# Supplementary Note: Minibinder Variants Against a Bacterial Four-Helix Bundle Protein

## Target and binding site

The target is a four-helix bundle protein from Bacteria, and the sequence used here may be one domain of a longer chain.

Target sequence: MRSHKDLVAWQAARASALAIHRHADRHWSPQRAAAFDQIRRASLSVQLNIAEGYASGVGARCRFHLRVAHGSAVETTELLEFLEDLGGAVIGMIPLSIKVQGLTYMLWKKSRR

The site lies mainly on target helices. Its centre is a run of residues from I91 to K110, in which I91, I94, P95, I98 and M106 offer greasy surface, G102 leaves a gap between side chains, and Q101 and Y105 add polar groups. Towards the end of the chain the surface becomes positively charged, with K109, K110 and R113. Residues near the start of the target, including L7 and V8, border this end of the site.

The binder is a 63-residue minibinder with two helices facing the target.

Starting design: MSDEERRRLEEIIEEALEQANEIVEAYANPDNSPEARARRRRLTRRYFRFLREHDDLLVEGVQ

A model of the two together, with the target as the first chain:
Amino acid sequence: MRSHKDLVAWQAARASALAIHRHADRHWSPQRAAAFDQIRRASLSVQLNIAEGYASGVGARCRFHLRVAHGSAVETTELLEFLEDLGGAVIGMIPLSIKVQGLTYMLWKKSRR
Amino acid sequence: MSDEERRRLEEIIEEALEQANEIVEAYANPDNSPEARARRRRLTRRYFRFLREHDDLLVEGVQ
Repeated sequence: MRSHKDLVAWQAARASALAIHRHADRHWSPQRAAAFDQIRRASLSVQLNIAEGYASGVGARCRFHLRVAHGSAVETTELLEFLEDLGGAVIGMIPLSIKVQGLTYMLWKKSRR
Repeated sequence: MSDEERRRLEEIIEEALEQANEIVEAYANPDNSPEARARRRRLTRRYFRFLREHDDLLVEGVQ
């Protein structure tokens, strides 16, 4: 298949973003509102930048998007850890975010060619 | 890529996947003691160190 949807990194990023957005929808509170706004943006940014990097073909645009995807994955894990420390119930989403962080790292390093 | 290099790359990818699975299992453990949290962090640091140490081979294999 010739789509970004065949990439394990994209599949994991999409699963992570969906879980996070569903959690934020169900568990909104004033104490978490700012973190939920940021984590929605960060988690979706991973998925979207993988798709944009794939669509860009080999080159600097691809490298840029994959670097942004990896940085957004780092941010997503940081925000999940913050939310868990805040009182949480997000610990179950942390391991997938760590996997996404590693997968985007590998894609970004691949793109340096 | 030689057959030897391909086998080595496959072993490194399999190890990376196993380390990711160990992290998932560590978080699935209901024990939330300081020791359990430290173990999760230690496994996570090991995983990212492993990925960095094998950057050159992973770049070829992930493509």

In the starting model, binder helix 1 places I23 against I98, V24 against P95, and Y27 across I91, I94, P95 and I98. Helix 2 continues along the site: T44, Y47 and F48 meet I98, with Y47 also reaching G102 and F48 reaching Q101. Further along, L51 packs against G102, Y105 and M106, and L58 against M106. D55 hydrogen-bonds to Y105 and packs against K109, which V59 also contacts. In the closing loop, V62 touches K110 and Q63 both packs against and hydrogen-bonds to R113.

All structures and effects described here are computed, the effects from interface scores, and none has been tested by experiment. Each variant is made from the running best and compared with it.

## Q63N

The first mutation, Q63→N, shortens the last residue of the binder while keeping its amide group. In the starting design, Q63 packs against target R113 and hydrogen-bonds to it. The variant is predicted to bind about as well as the starting design, which remains the running best. N63 makes no lasting contact with the target. The R113 contact therefore seems to contribute little to the prediction, perhaps because it sits at the very end of the chain.

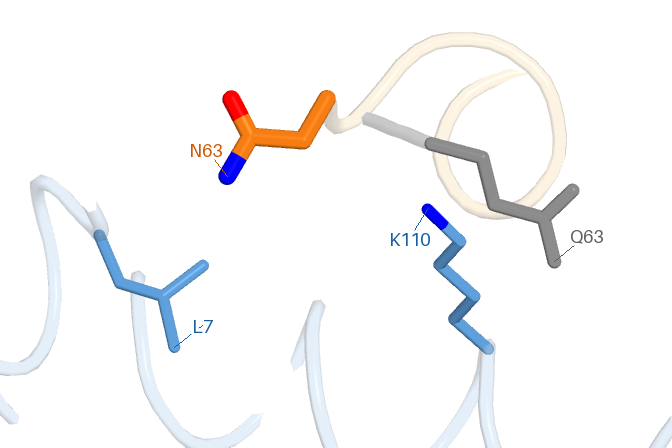
Close-up of Q63N, with the old binder laid onto the new pose, near target residues L7 and K110; the old side chain is gray, the new one orange and the target's residues blue. Throughout, dashed lines are the polar contacts of just the one model drawn; only those that persist from model to model count as bonds in the text.

## F48S

F48→S replaces a large aromatic residue in the middle of binder helix 2 with a small polar one. F48 packs against I98 and Q101 of the target. The mutation is predicted to weaken binding, and the starting design is kept. The model of this variant is too uncertain for the contacts of S48 to be read. A likely reason for the loss is that serine is too small and too polar to replace the greasy surface that phenylalanine offers to I98.

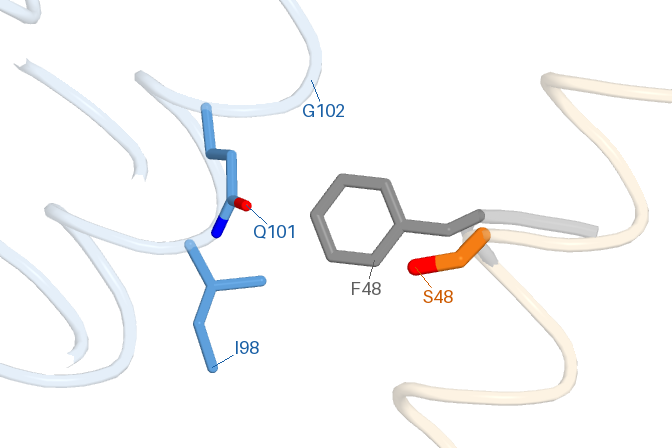
Close-up of F48S, with the variant laid onto the earlier design's pose, near target residues I98, Q101 and G102.

## I12L

I12→L exchanges one greasy side chain for another of the same size but different branching. I12 is on binder helix 1 and has no lasting contact with the target. The variant is predicted to bind far more strongly, and it becomes the running best.

L12 does not touch the target either. The binder does settle into a somewhat different pose: D55 gains packing against M106, while V24 loses P95 and L51 loses both G102 and Y105. More listed contacts disappear than appear, so the contacts do not explain the gain. An effect within the binder itself is possible, but the model does not establish one.

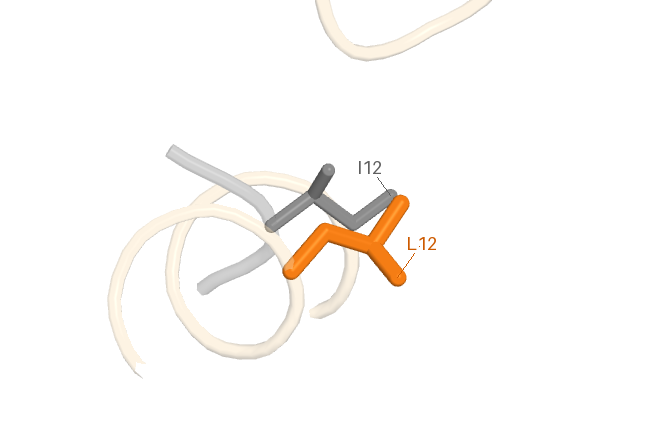
Close-up of I12L, where no target residue is close enough to be drawn.

## V62Q

The next mutation, V62→Q, puts a longer, polar side chain in the binder's closing loop. In the running best, V62 packs against M106 and K110 of the target. The change is expected to hurt badly, so the I12L design stays in place.

Q62 has no lasting contact with the target, and the pose shifts. V24 regains P95, Y47 gains G102 and L51 regains Y105, but R52 loses Y105, D55 loses M106 and V59 loses K110. The polar amide is probably a poor substitute for valine beside M106, although the wider shift makes it hard to assign the loss to one contact.

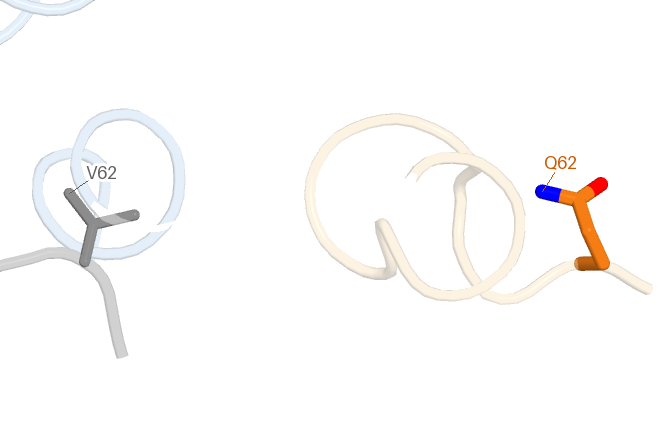
Close-up of V62Q, with the old binder laid onto the new pose, where no target residue is close enough to be drawn.

## Q63N, in the I12L background

Q63→N is now made in the I12L design, where the surroundings of the residue differ. Here Q63 makes only faint contact with R2, L7 and V8 of the target. Predicted binding is again essentially unchanged, and the running best stands.

This time N63 does find partners: it packs against M1, and its side chain hydrogen-bonds to the backbone of D6. Elsewhere, L51 gains G102 and V62 gains L107. These additions bring no predicted benefit, which suggests that polar contacts at this chain end count for little.

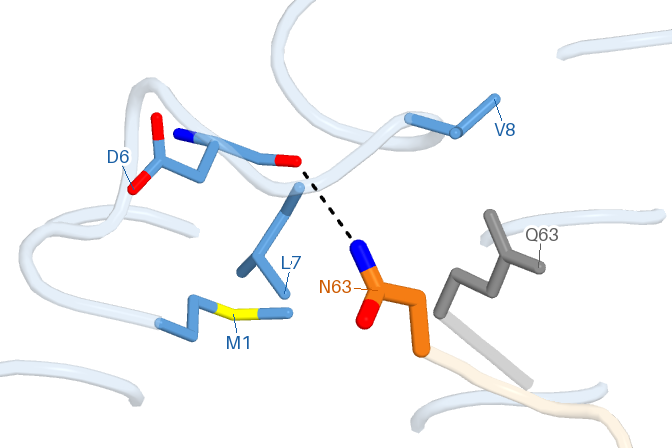
Close-up of Q63N in the I12L background, near target residues M1, D6, L7 and V8.

## F50H

F50→H replaces a greasy aromatic ring with a more polar one. F50 sits on binder helix 2 but makes no lasting contact with the target. The mutation is nevertheless predicted to weaken binding severely, and it is not carried forward.

No reliable placement emerges for H50. Since the original residue does not touch the target, lost contacts cannot account for the result. F50 may instead help hold the binder's own helices together, a role for which polar histidine would be less suited.

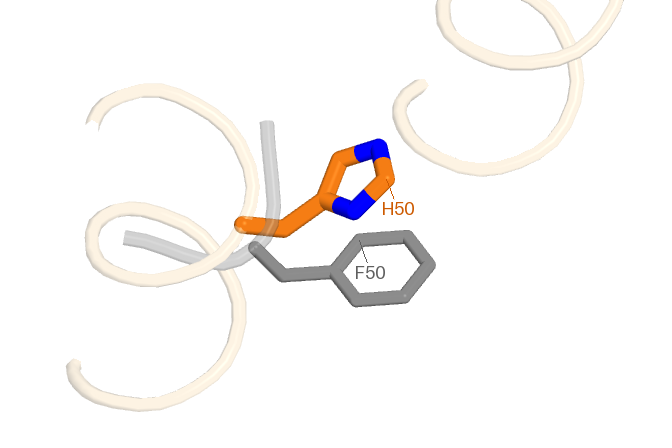
Close-up of F50H, where no target residue is close enough to be drawn.

## D56E

D56→E lengthens an acidic side chain on helix 2 without altering its charge. D56 forms a salt bridge with target R113. The variant is predicted to perform on a par with the running best, which is retained. E56 has only marginal contact with R113, so the salt bridge is lost from the model at no visible cost. One charge pair at this edge of the site may matter little when other acidic residues lie nearby.

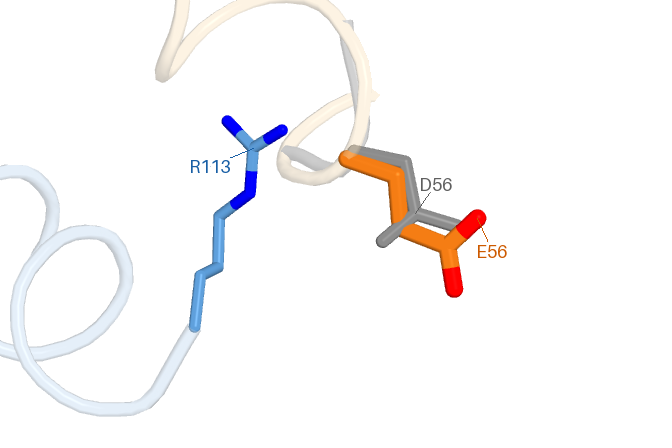
Close-up of D56E, near target residue R113.

## D55E

The same kind of change, D55→E, is made one position earlier. D55 has more to lose: it hydrogen-bonds to Y105, packs against Y105, M106 and K109, and forms a salt bridge with K109. Even so, no real difference in binding is predicted, and the running best does not change.

E55 keeps the hydrogen bond to Y105 and the packing against Y105 and K109, but gives up M106 and the salt bridge. V59 picks up a contact with M106. Because glutamate keeps the negative charge beside a lysine, a neutral result is chemically reasonable.

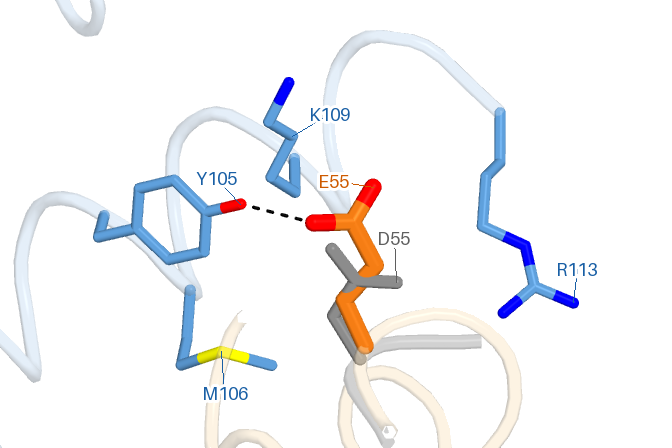
Close-up of D55E, near target residues Y105, M106, K109 and R113.

## L58F

L58→F puts a bulkier, aromatic side chain near the end of helix 2. L58 packs against target M106. The variant is predicted to bind much more weakly, leaving the I12L design as the running best.

F58 still packs against M106, so the contact itself survives. Around it, Y47 gains G102 and L51 gains Y105, while R52 loses Y105, D55 loses M106 and V59 loses K110. The extra bulk may disturb the neighbouring contacts, as leucine is the smaller of the two.

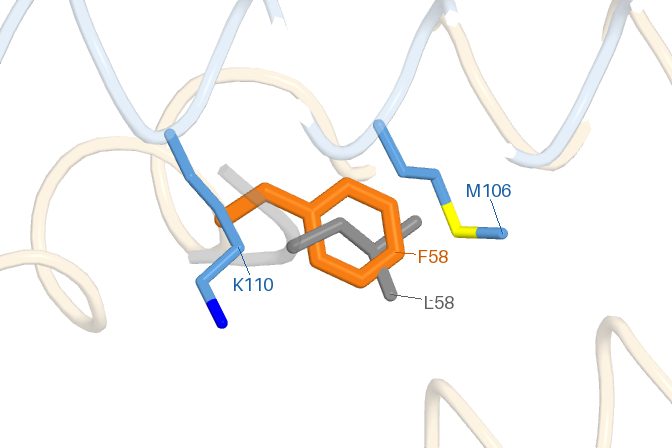
Close-up of L58F, with the old binder laid onto the new pose, near target residues M106 and K110.

## A20F

A20→F turns a small side chain on helix 1 into a large aromatic one. A20 has no lasting contact with the target. The mutation is predicted to strengthen binding greatly, and the design carrying both I12L and A20F becomes the running best.

F20 packs against P95 and K99 of the target, with no other change in contacts listed. The likely reason is simple: a large greasy ring now covers target surface that alanine was too small to reach.

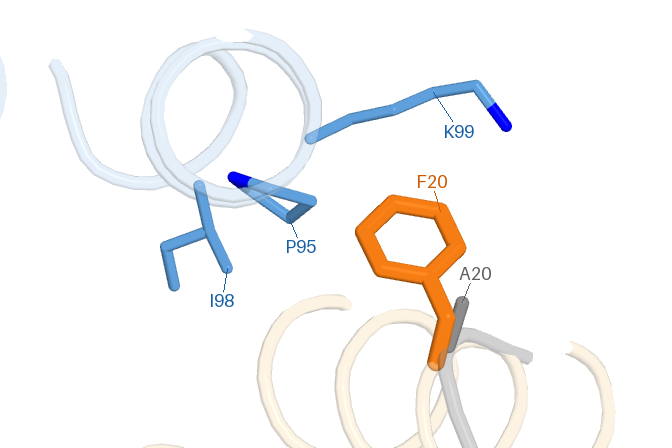
Close-up of A20F, near target residues P95, I98 and K99.

## F48L

Position 48 is tried again in the new background, this time with F48→L, which gives up the ring but stays greasy. F48 packs against I98 and Q101, as it did at the start. Predicted binding hardly moves, and F48 is kept.

L48 holds on to Q101 but loses I98, while L51 gains G102. Set beside the weaker F48S variant, this suggests that position 48 needs a sizeable greasy side chain more than it needs an aromatic one.

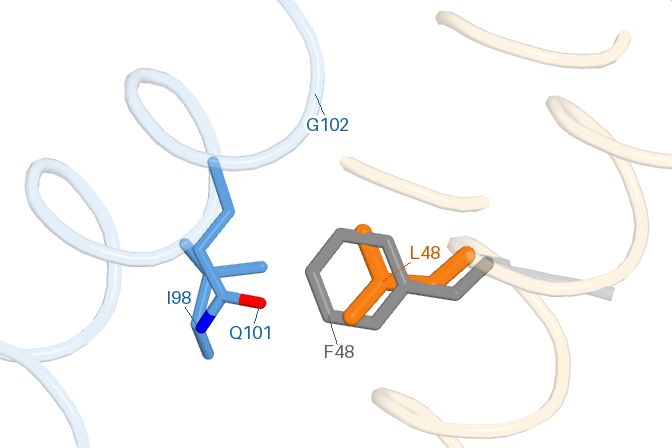
Close-up of F48L, near target residues I98, Q101 and G102.

## L51E

L51→E introduces a negative charge on helix 2, where L51 packs against target M106. The variant is expected to bind far less well, and the running best is unchanged. The position of E51 cannot be modelled with confidence. The probable problem is a charged group set against the greasy side chain of M106.

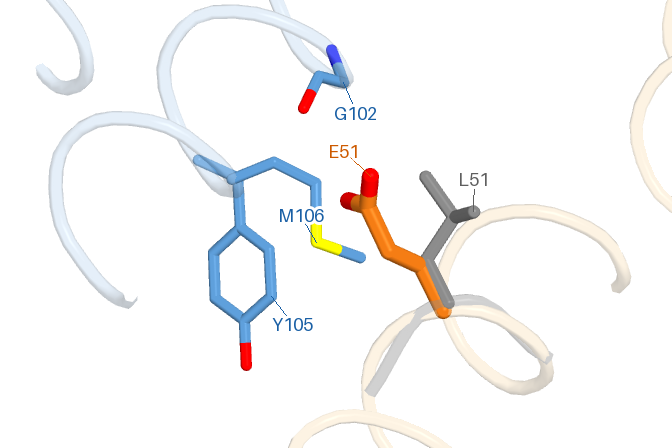
Close-up of L51E, with the variant laid onto the earlier design's pose, near target residues G102, Y105 and M106.

## D55A

D55→A removes the acidic group altogether, a stricter test than the earlier glutamate. In the running best, D55 hydrogen-bonds to Y105 and packs against Y105, M106 and K109. The prediction is again level, and D55 remains.

A55 keeps only the packing against K109. L51 gains G102 but loses M106. With the hydrogen bond gone and no penalty predicted, the acid at position 55 appears useful at most, not essential.

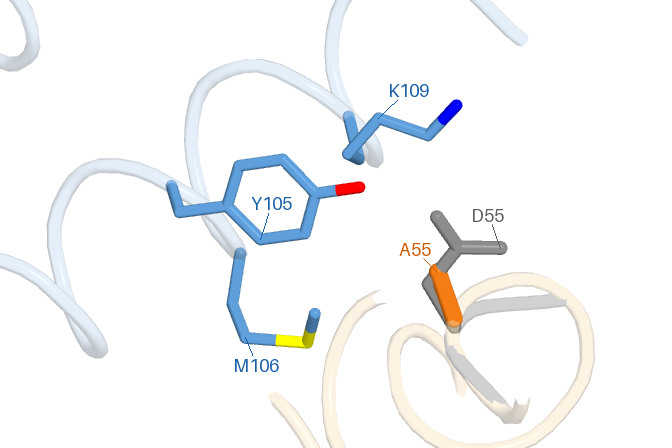
Close-up of D55A, near target residues Y105, M106 and K109.

## E60D

E60→D shortens an acidic side chain near the end of helix 2. E60 forms a salt bridge with target R113. Binding is predicted to stay about the same, so the design is not updated. D60 has no lasting contact with the target, probably because its side chain is shorter. As with D56E, losing one salt bridge to R113 carries no clear predicted cost.

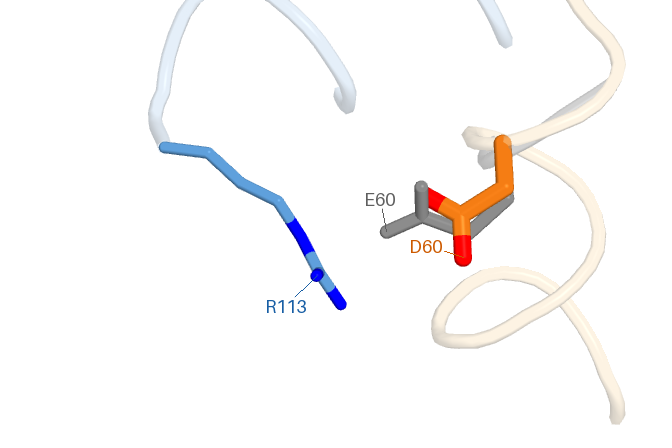
Close-up of E60D, near target residue R113.

## L51G

L51→G returns to position 51 and removes the side chain entirely, without adding charge. The residue being replaced packs against M106. A large loss of binding is predicted, and L51 stays.

G51 makes only slight contact with M106, and V62 exchanges K110 for L107. Glycine leaves the greasy surface of M106 poorly covered, and it also tends to loosen helices; either effect could contribute.

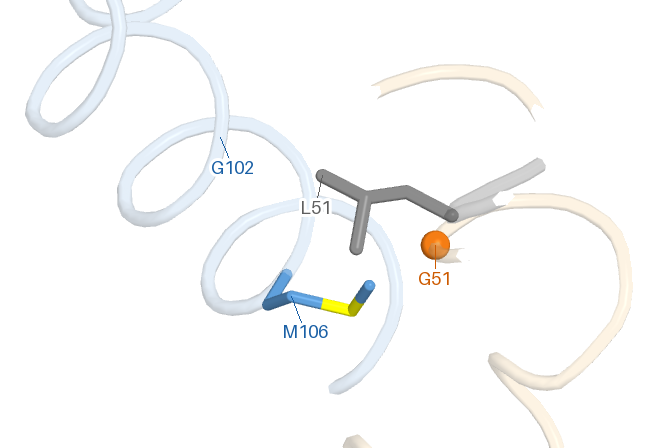
Close-up of L51G, near target residues G102 and M106.

## D55E, in the A20F background

D55→E is repeated now that F20 is present. D55 hydrogen-bonds to Y105 and packs against Y105, M106 and K109. The outcome matches the earlier one, with no meaningful change predicted and the running best kept. E55 retains the hydrogen bond and the packing against Y105 and K109, but loses M106, as does L58. The retained contacts with Y105 and K109 may be enough to offset these losses.

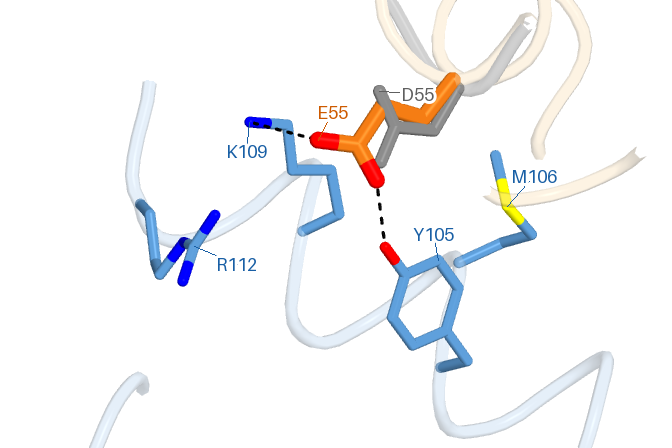
Close-up of D55E in the A20F background, near target residues Y105, M106, K109 and R112.

## T44Y

T44→Y places a large aromatic side chain with a hydroxyl group at the start of helix 2's contact surface. T44 packs against target I98. The variant is predicted to be roughly equal to the running best and does not replace it.

Y44 keeps I98 and adds both packing against and a hydrogen bond to Q101. F48 gains G102, and the backbone of Q63 hydrogen-bonds to the backbone of V8. Why these extra contacts bring no predicted gain is not clear from the model.

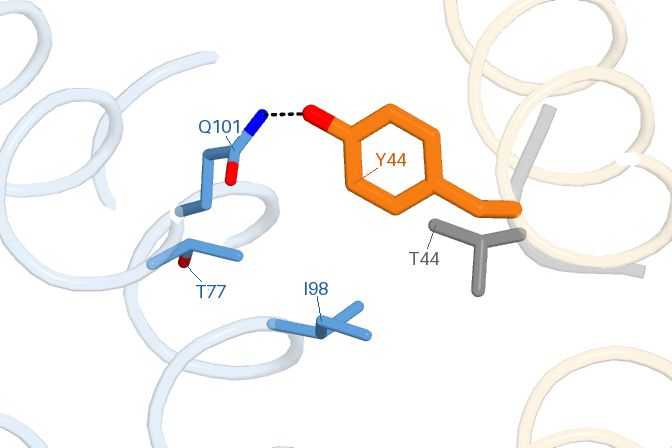
Close-up of T44Y, near target residues T77, I98 and Q101.

## Overall best design

The best design overall is the starting sequence with I12→L plus A20→F. It is predicted to bind far more strongly than the starting design, and its interface is modelled with confidence.

Final design: MSDEERRRLEELIEEALEQFNEIVEAYANPDNSPEARARRRRLTRRYFRFLREHDDLLVEGVQ

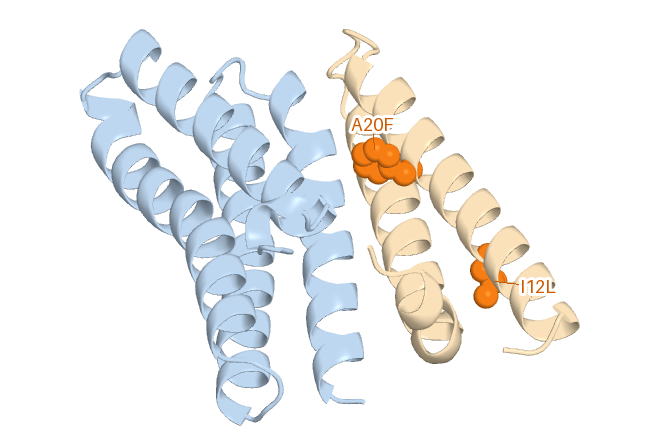
The whole final complex, with the target in pale blue, the binder in pale orange, and the side chains that differ from the start, L12 and F20, as orange spheres.

## What this target wants from a binder

The predictions favor a continuous greasy strip along the target's I91 to M106 surface. On binder helix 1, F20 covers P95 and K99, I23 meets I98, and Y27 spans I91, I94, P95 and I98. A large aromatic side chain at position 20 is the clearest gain that contacts can explain. I23 and Y27 were never varied, so their importance is inferred from contacts alone.

On helix 2, position 48 favors a sizeable greasy side chain: phenylalanine and leucine are predicted to be nearly equal, and serine worse. Position 51 favors leucine over either glutamate or glycine. Position 58, also facing M106, favors leucine over the bulkier phenylalanine, and position 62 favors valine over polar glutamine. Position 44 accepts either threonine or tyrosine.

The charged end of the site is more forgiving. Acidic residues at 55, 56 and 60 suit K109 and R113 in principle, yet each single change there is predicted to be neutral. Removing several of these acids together was not tried and could behave differently. Position 63 is similarly tolerant of asparagine.

Two positions matter without touching the target. Leucine is strongly favored over isoleucine at 12, for reasons the contacts do not reveal, and phenylalanine over histidine at 50. The predictions therefore advise against placing charge, polarity or empty space against M106 and I98, against adding bulk at 58, and against treating residues away from the interface as free to change.